# Reshaping a Nanobody Interface, One Mutant at a Time

An aspartate, held in a helix with other acidic residues close by, is the most distinctive feature of this site. It belongs to a DUF6036 domain-containing protein from Verrucomicrobiota, the target here. The binder is a nanobody, which grips mainly through three loops, CDR1 to CDR3. No laboratory measurement enters this account: structures and binding effects alike are computed, and whether any design really binds is unknown.

Target sequence: MTLIALQHLLRSAAALADDRQFLVLGSAALLASLPELGEAEGLLTSTYDADLCPDPFDELTAVMLDEALGEDRAYFRKHGYHADILRDSILQTLPAGWRGRLVDVPGCPDAHALDPHDLAAVKLLVGRPKDLALVRQLLASGRLDPRILRERTEALDLPVESKPALFVRFDAVAGAGNG

Starting nanobody sequence: QVQLQESGGGLVQAGGSLRLSCAASGGDTDFSAMAWFRQAPGKAREFAAGITYGGLITDYEDSVKGRFTISRDNAKNTMYLQMNSLKPEDTAVYYCAADRGLGFYTARFGGRRIYWGKGTQVTVSS

Modelled complex:
Amino acid sequence: MTLIALQHLLRSAAALADDRQFLVLGSAALLASLPELGEAEGLLTSTYDADLCPDPFDELTAVMLDEALGEDRAYFRKHGYHADILRDSILQTLPAGWRGRLVDVPGCPDAHALDPHDLAAVKLLVGRPKDLALVRQLLASGRLDPRILRERTEALDLPVESKPALFVRFDAVAGAGNG
Amino acid sequence: QVQLQESGGGLVQAGGSLRLSCAASGGDTDFSAMAWFRQAPGKAREFAAGITYGGLITDYEDSVKGRFTISRDNAKNTMYLQMNSLKPEDTAVYYCAADRGLGFYTARFGGRRIYWGKGTQVTVSS
Repeated sequence: MTLIALQHLLRSAAALADDRQFLVLGSAALLASLPELGEAEGLLTSTYDADLCPDPFDELTAVMLDEALGEDRAYFRKHGYHADILRDSILQTLPAGWRGRLVDVPGCPDAHALDPHDLAAVKLLVGRPKDLALVRQLLASGRLDPRILRERTEALDLPVESKPALFVRFDAVAGAGNG
Repeated sequence: QVQLQESGGGLVQAGGSLRLSCAASGGDTDFSAMAWFRQAPGKAREFAAGITYGGLITDYEDSVKGRFTISRDNAKNTMYLQMNSLKPEDTAVYYCAADRGLGFYTARFGGRRIYWGKGTQVTVSS
């Protein structure tokens, strides 16, 4: 996924739902701050989806966007990339204060991307090997500050009993990112 | 296409145990979260237990907490539900669900990207 591909996808979404803003939440959100990740040898070269949430969320809008821009639709067949339309219930999983840290998407005034540290905190929580690999590589390249990431991980709204295990994972990933 | 296949259901006496399995196959199976739902006769389908990919977060409906244990073996693409101290009220069709979304709780609430199994019957006799 390149920044140009993300911009095209977001402009297409805006044309279909011109009374909406769009939140970019998955790994494609990084392209707003770090467009080089979509270039040759970048971390997002094998990413073909953008996780989008209409803001405000509306079910009919979400269905329409998925039918136009979703996986296995005409847009995807033509361009090789697609949108994954998320429900606004996903927003409850984001670190506290995330709205105030949103990043503008260049060339897309109706779109805002999740801050890289907020995204990384969610990736730590989910914990798939590809999620953790992305966080390690961002730390190792100096693209994330491990102190800020710790603060954002702390800002996740989780059961108290789950936080110790999350911070064991944080320490394993941030220690590898420092090496 | 992603397919979810439940197994391990059956007839058991009250106080007994069963272990349900849900094997995922076809396509991309590294789901961010998986869950068990159950539907008793004449009732709505309800959440029973959920687990994130890394197993870091588990969640249980109050009536099963302490008796049911959810687990996940990602090397086998399989989720399990160990059901102990079974009661007649646990009689239901049990459904496997999987979510590819960012939010591990979205499997609980029926996002557009939720995959469902066909279900397995659990019957607990007195």

Numbering runs sequentially along each chain, not by an antibody scheme. The aspartate is target Asp66. In the starting model, binder Arg112 pairs with it, while binder Arg113 pairs with target Glu71 and Asp84. Beside this acidic patch lies a greasy region that includes target Leu25, Leu125 and Leu166. Binder Leu102, Leu56 and Ile57 pack there, and Tyr53 covers target Gly127, Arg128 and Pro129. Each mutant below is compared with the template, the best design so far.

1. The first mutant carries Leu102Phe, in CDR3. Owing to this mutation, the complex is predicted to strengthen, and Phe102 enters the template. Leu102 packs on target Leu25, Gly26 and Ile90. Phe102 keeps the first two and adds Asp51, Leu86, Leu94, Leu119 and Val122. The larger aromatic side chain probably fills this greasy pocket better.

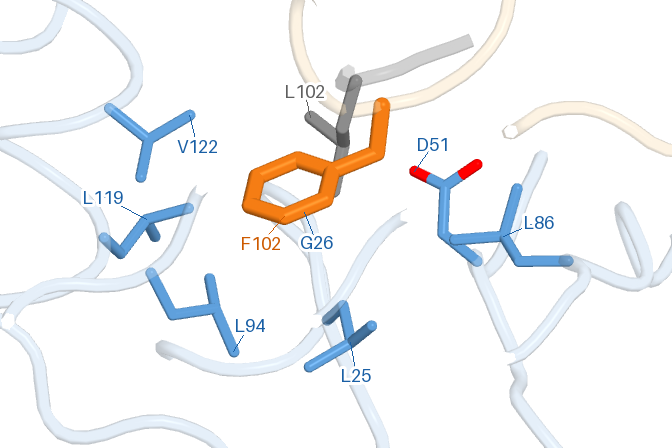
Leu102Phe, with the old side chain in gray, the new one in orange and target residues including Leu25, Leu86, Leu119 and Val122 in blue. Throughout, dashed lines are the polar contacts of just the one model drawn; only those that persist from model to model count as bonds in the text.

2. What is modeled in this case is Leu56Asp, in CDR2, and it appears to leave predicted binding about unchanged. The template stays. Leu56 packs on target Ala165, Leu166 and Arg169; Asp56 keeps Ala165 and forms a salt bridge with Arg169. The new charge pairing may offset the lost greasy contact.

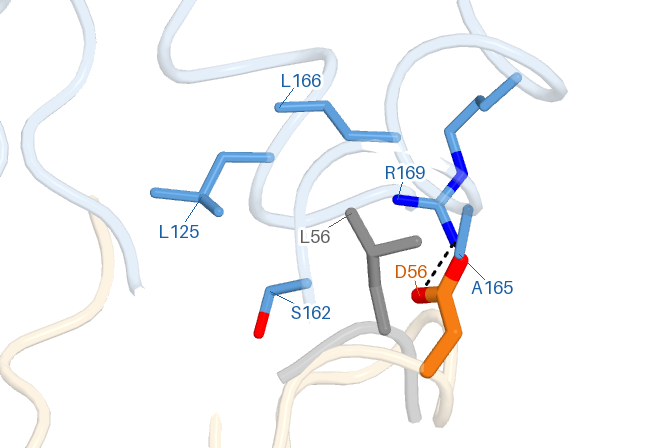
Leu56Asp beside target Leu125, Ser162, Ala165, Leu166 and Arg169.

3. This mutant combines Phe31Asn in CDR1, Leu56Trp in CDR2, and Phe102Arg and Phe104Tyr in CDR3. As far as binding the target goes, the set is predicted to be strongly detrimental, and the template stays. Phe102 fills the greasy pocket in the template, where Leu56 and Phe104 also pack and Phe31 makes a slight contact with target Arg128. The mutant's pose is too uncertain to read new contacts from, so no single mutation can be blamed.

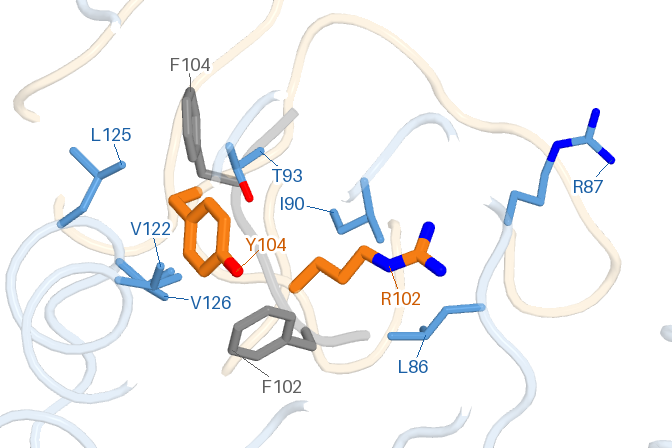
Phe102Arg and Phe104Tyr, laid onto the earlier design's pose, near target Leu86, Ile90, Thr93, Val122 and Leu125.

4. Gly110Glu, in CDR3, seems to leave predicted affinity about intact, so the template stays. The backbone of Gly110 hydrogen-bonds to target Arg87 and Ser89. Glu110 keeps the backbone bond to Arg87 and reaches Ser89 with its side chain instead. Preserving both partners plausibly explains the small effect, although Arg113 loses its salt bridge with Asp66.

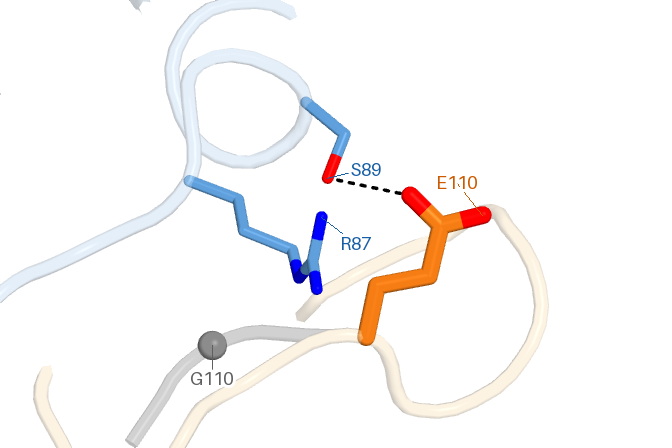
Gly110Glu near target Arg87 and Ser89, with the old binder laid onto the new pose.

5. The next mutant carries Ile57Leu, in CDR2. Owing to this mutation, the complex is predicted to strengthen, and Leu57 joins Phe102 in the template. Ile57 packs on target Leu125, whereas Leu57 packs on Pro159. Both side chains are greasy and equal in size, so the gain probably reflects fit. Elsewhere, Phe102 also reaches target Leu114, and Arg113 regains its salt bridge with Glu71.

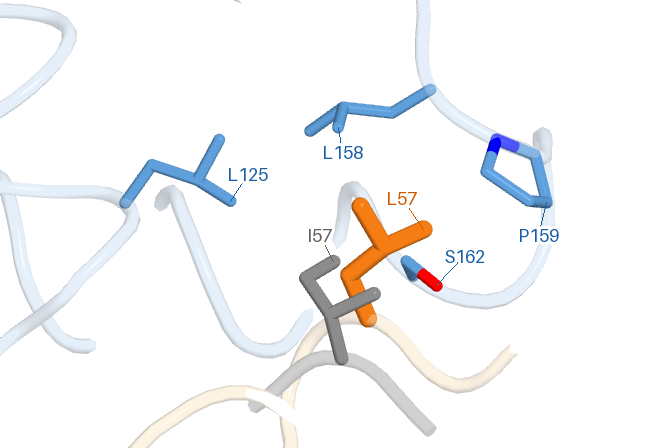
Ile57Leu near target Leu125, Leu158, Pro159 and Ser162.

6. What is modeled in this case is Tyr53Phe and Leu56Ser in CDR2 with Phe104Leu and Arg113His in CDR3, and together they appear to impair predicted binding severely. The template stays. Phe53 keeps Tyr53's packing on target Gly127, Arg128 and Pro129. Ser56 exchanges packing on Ala165 and Leu166 for hydrogen bonds, Leu104 makes only slight contacts, as Phe104 does, and His113 loses the salt bridge with Glu71. The damage cannot be assigned to one mutation.

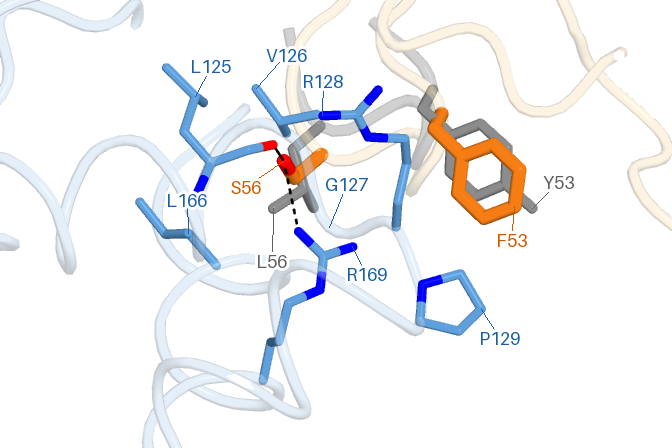
Leu56Ser and Tyr53Phe near target Leu125, Gly127, Arg128, Pro129, Leu166 and Arg169.

7. Tyr53Gln, in CDR2, stands alone in this mutant. As far as binding the target goes, it is predicted to be strongly detrimental, and the template stays. Tyr53 packs on target Gly127, Arg128 and Pro129; Gln53 keeps only Arg128. The likely reason is the loss of the aromatic ring, whose broad surface a slim polar side chain cannot replace.

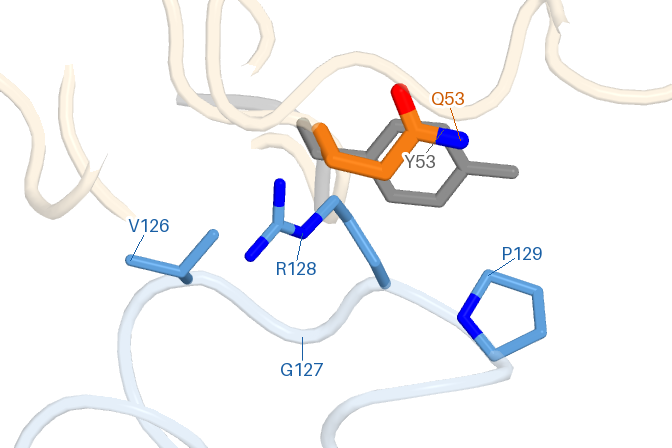
Tyr53Gln near target Val126, Gly127, Arg128 and Pro129.

8. Leu56Trp, in CDR2, seems to diminish predicted affinity, and the template stays. Leu56 packs on target Ala165, Leu166 and Arg169. Trp56 keeps Arg169, adds Leu125 and hydrogen-bonds to that residue's backbone, but gives up Ala165 and Leu166. Its bulk probably suits this spot poorly.

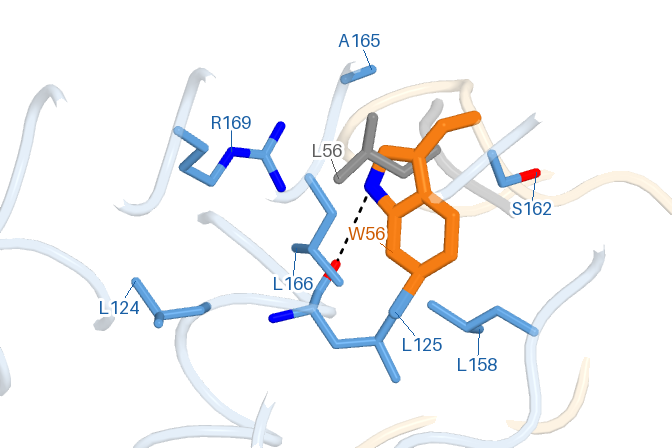
Leu56Trp near target Leu125, Ser162, Ala165, Leu166 and Arg169.

9. This mutant combines Thr52Leu, Gly54Ser and Leu56Ile in CDR2 with Gly101Gln in CDR3. Owing to these mutations together, the complex is predicted to strengthen, and all four enter the template. Thr52 only grazes target Leu125, while Leu52 packs on it. Ser54 adds a side-chain hydrogen bond to Leu125's backbone. Ile56 keeps Ala165 and Leu166, gains Leu125 and Ser162, and drops Arg169. Gln101 packs on Leu86, where Gly101 has no steady contact. Extra greasy contact may help, but the shares are not separated.

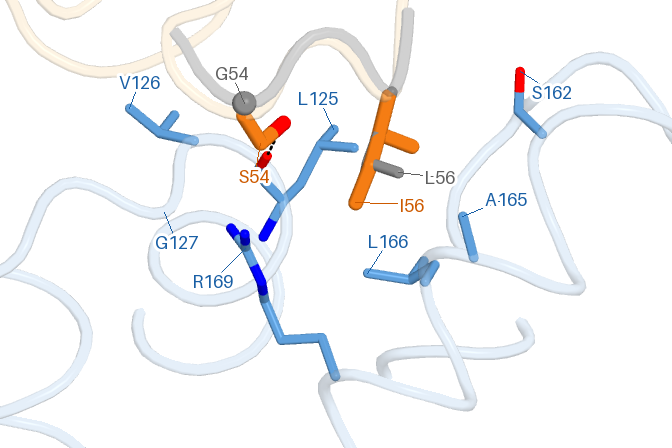
Leu56Ile and Gly54Ser near target Leu125, Val126, Ser162, Ala165, Leu166 and Arg169.

10. What is modeled in this case is Arg100Asn, in CDR3, and it appears to leave predicted binding about unaffected. The template stays. Arg100 hydrogen-bonds to target Arg128 through its backbone; Asn100 does so through its side chain. Since the arginine side chain makes no listed contact, losing it plausibly costs little.

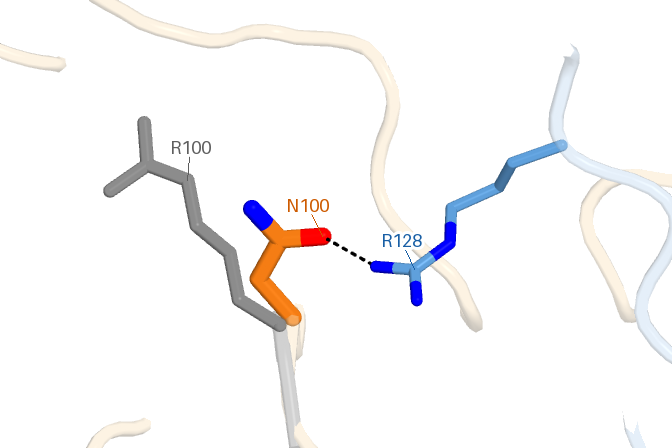
Arg100Asn beside target Arg128.

11. Arg113Lys, in CDR3, changes one basic residue into another. As far as binding the target goes, it is predicted to be about neutral, and the template stays. Arg113 pairs with target Asp66 and also contacts Glu71, including its backbone. Lys113 pairs with Glu71 instead. Keeping a positive charge among these acids probably accounts for the tolerance.

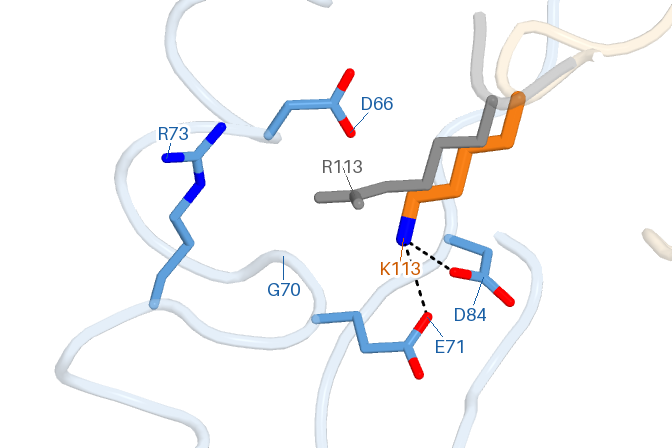
Arg113Lys near target Asp66, Gly70, Glu71, Arg73 and Asp84.

12. Leu52Tyr, in CDR2, seems to diminish predicted affinity, and the template stays. Leu52 packs on target Leu125, and so does Tyr52, so the contacts do not explain the loss. Tyrosine's greater size and polar hydroxyl may suit this greasy spot less well.

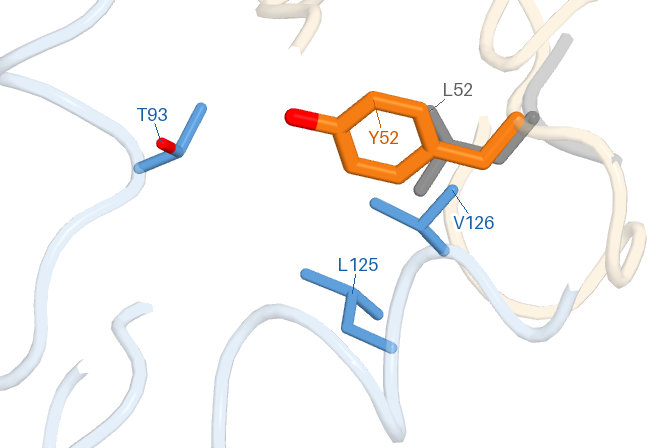
Leu52Tyr near target Thr93, Leu125 and Val126.

13. The next mutant carries Phe104Tyr, in CDR3. Owing to this mutation, the complex is predicted to stay about as strong as before, and the template is kept. Phe104 packs on target Thr93, while Tyr104 only brushes Ile90. Both side chains are aromatic and similar in size, which may be why the change matters little.

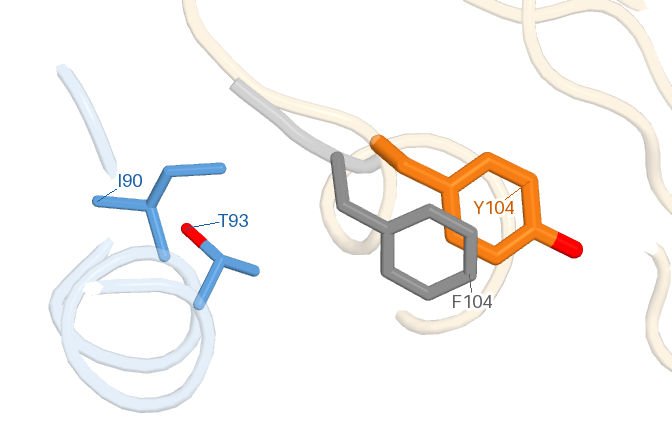
Phe104Tyr near target Ile90 and Thr93.

14. What is modeled in this case is Ser32Leu in CDR1 with Phe102Arg, Gly110Trp and Arg112Met in CDR3, and the set appears to impair predicted binding. The template stays. Leu32 keeps Ser32's packing on target Arg128 and adds Val126, and Trp110 gains a backbone hydrogen bond to Arg87. Against that, Arg102 keeps only Leu86 from Phe102's pocket, adding Ile90, and Met112 loses Arg112's salt bridges with Glu59 and Asp66. Putting a charge in the greasy pocket is a plausible cause, not an isolated one.

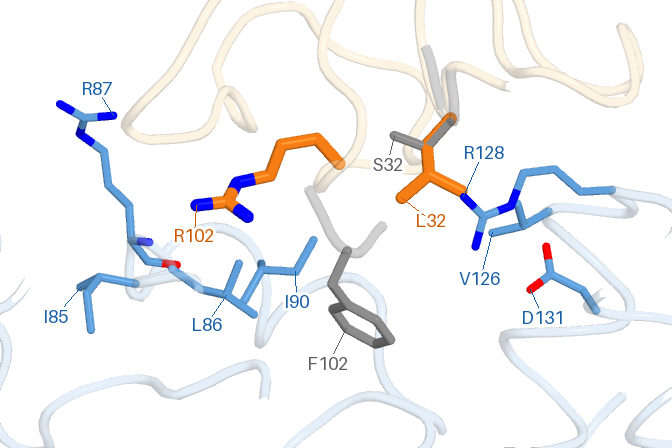
Phe102Arg and Ser32Leu near target Leu86, Ile90, Val126 and Arg128, with the old binder laid onto the new pose.

15. Phe31Lys, in CDR1, is the only change here. As far as binding the target goes, it is predicted to be detrimental, and the template stays. Phe31 touches target Arg128 lightly; Lys31 has no steady contact. Swapping an aromatic ring for a positive charge near an arginine is a likely reason.

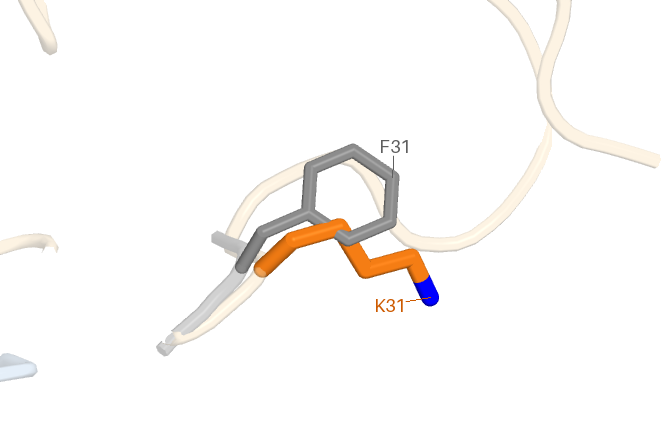
Phe31Lys, with no target residue close enough to be drawn.

16. Phe31Tyr and Ser32Glu in CDR1, Leu52Met in CDR2 and Gly111Ile in CDR3 together seem to diminish predicted affinity greatly. The template stays. Tyr31 touches target Arg128 as lightly as Phe31 does, and Glu32 adds a salt bridge with it to Ser32's packing. Met52 keeps Leu125 and adds Val126. Ile111 packs on Ala62, Asp66, Ile85 and Arg87, where Gly111 only grazes Arg87. These gains do not explain the large loss, and no mutation is singled out.

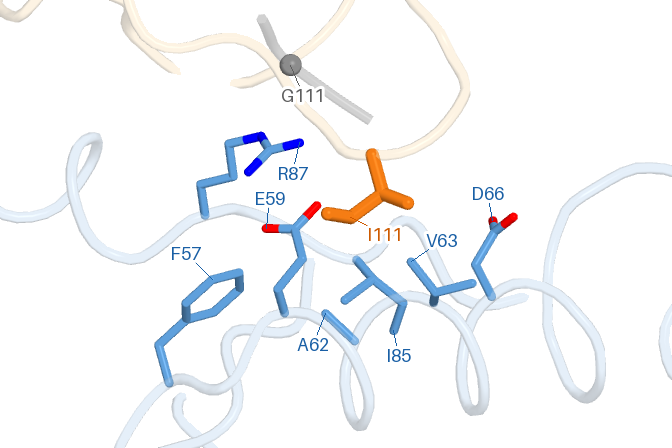
Gly111Ile near target Ala62, Asp66, Ile85 and Arg87, with the old binder laid onto the new pose.

17. The next mutant carries Arg112Asn, in CDR3. Owing to this mutation, the complex is predicted to stay about as strong as before, and the template is kept. Arg112 forms salt bridges with target Glu59 and Asp66 and packs on Ala62 and Ile85; Asn112 retains only Ile85. The contacts alone would suggest a cost, so the result remains unexplained.

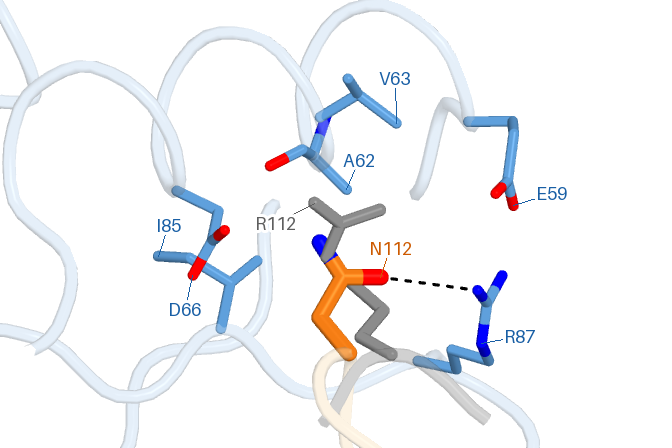
Arg112Asn near target Glu59, Ala62, Asp66 and Ile85.

18. What is modeled in this case is Thr106Ala, in CDR3, and it appears to leave predicted binding about unaffected. The template stays. Thr106 only skims target Ser89 and Gln92, and Ala106 has no steady contact. There is probably little to lose here.

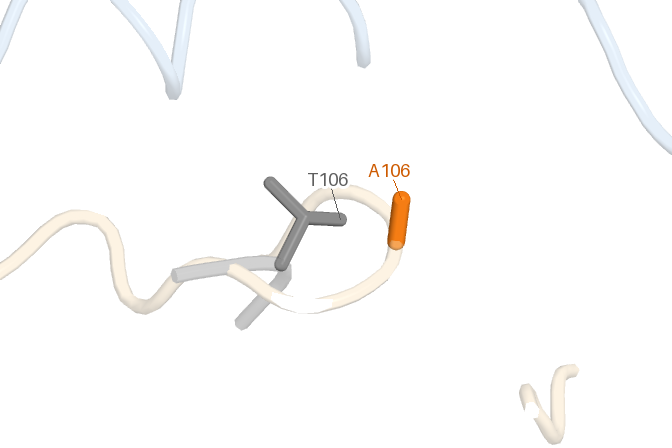
Thr106Ala, with the old binder laid onto the new pose and no target residue close enough to be drawn.

The best design overall is therefore the mutant from paragraph 9. It carries Thr52Leu, Gly54Ser, Leu56Ile, Ile57Leu, Gly101Gln and Leu102Phe, and its predicted binding is far stronger than the start's.

Final nanobody sequence: QVQLQESGGGLVQAGGSLRLSCAASGGDTDFSAMAWFRQAPGKAREFAAGILYSGILTDYEDSVKGRFTISRDNAKNTMYLQMNSLKPEDTAVYYCAADRQFGFYTARFGGRRIYWGKGTQVTVSS

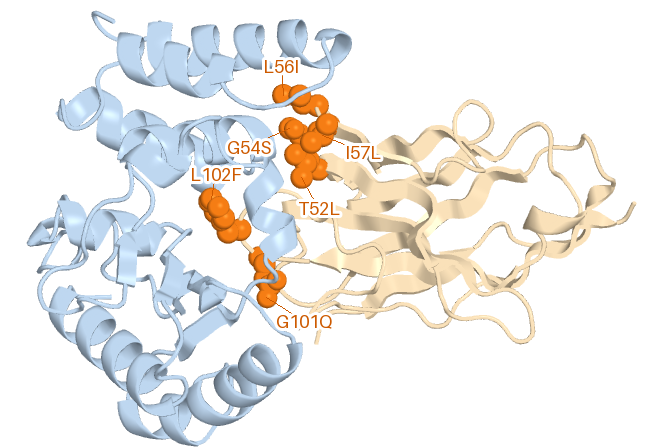
The whole final complex, with the target in pale blue, the binder in pale orange and the side chains that differ from the start as orange spheres.

What does this target want from a binder? The predictions favor a large aromatic side chain at binder position 102, in the pocket lined by target Leu25, Leu86, Leu119 and Val122. Phenylalanine improves on leucine there, and both sets containing arginine lose, though neither isolates it. They also favor keeping Tyr53 over target Gly127, Arg128 and Pro129, since glutamine alone is very costly.

Around target Leu125, Ala165 and Leu166, compact greasy side chains do well. Leucine beats isoleucine at position 57 and tyrosine at position 52. At position 56, leucine and isoleucine both appear in improved designs, aspartate is tolerated in an earlier template, and tryptophan is best avoided. Ser54 and Gln101 come with the last improvement, but their own value is untested.

Next to the acidic patch, a positive charge at position 113 is a reasonable choice, and lysine serves about as well as arginine. Yet Arg112 can become asparagine at little predicted cost, so a visible salt bridge is no proof of importance. Positions 100, 104, 106 and 110 each tolerate the one single change tried. At position 31, lysine is best avoided. The sets that changed several contact residues at once mostly lose, and they leave positions 32 and 111 unresolved.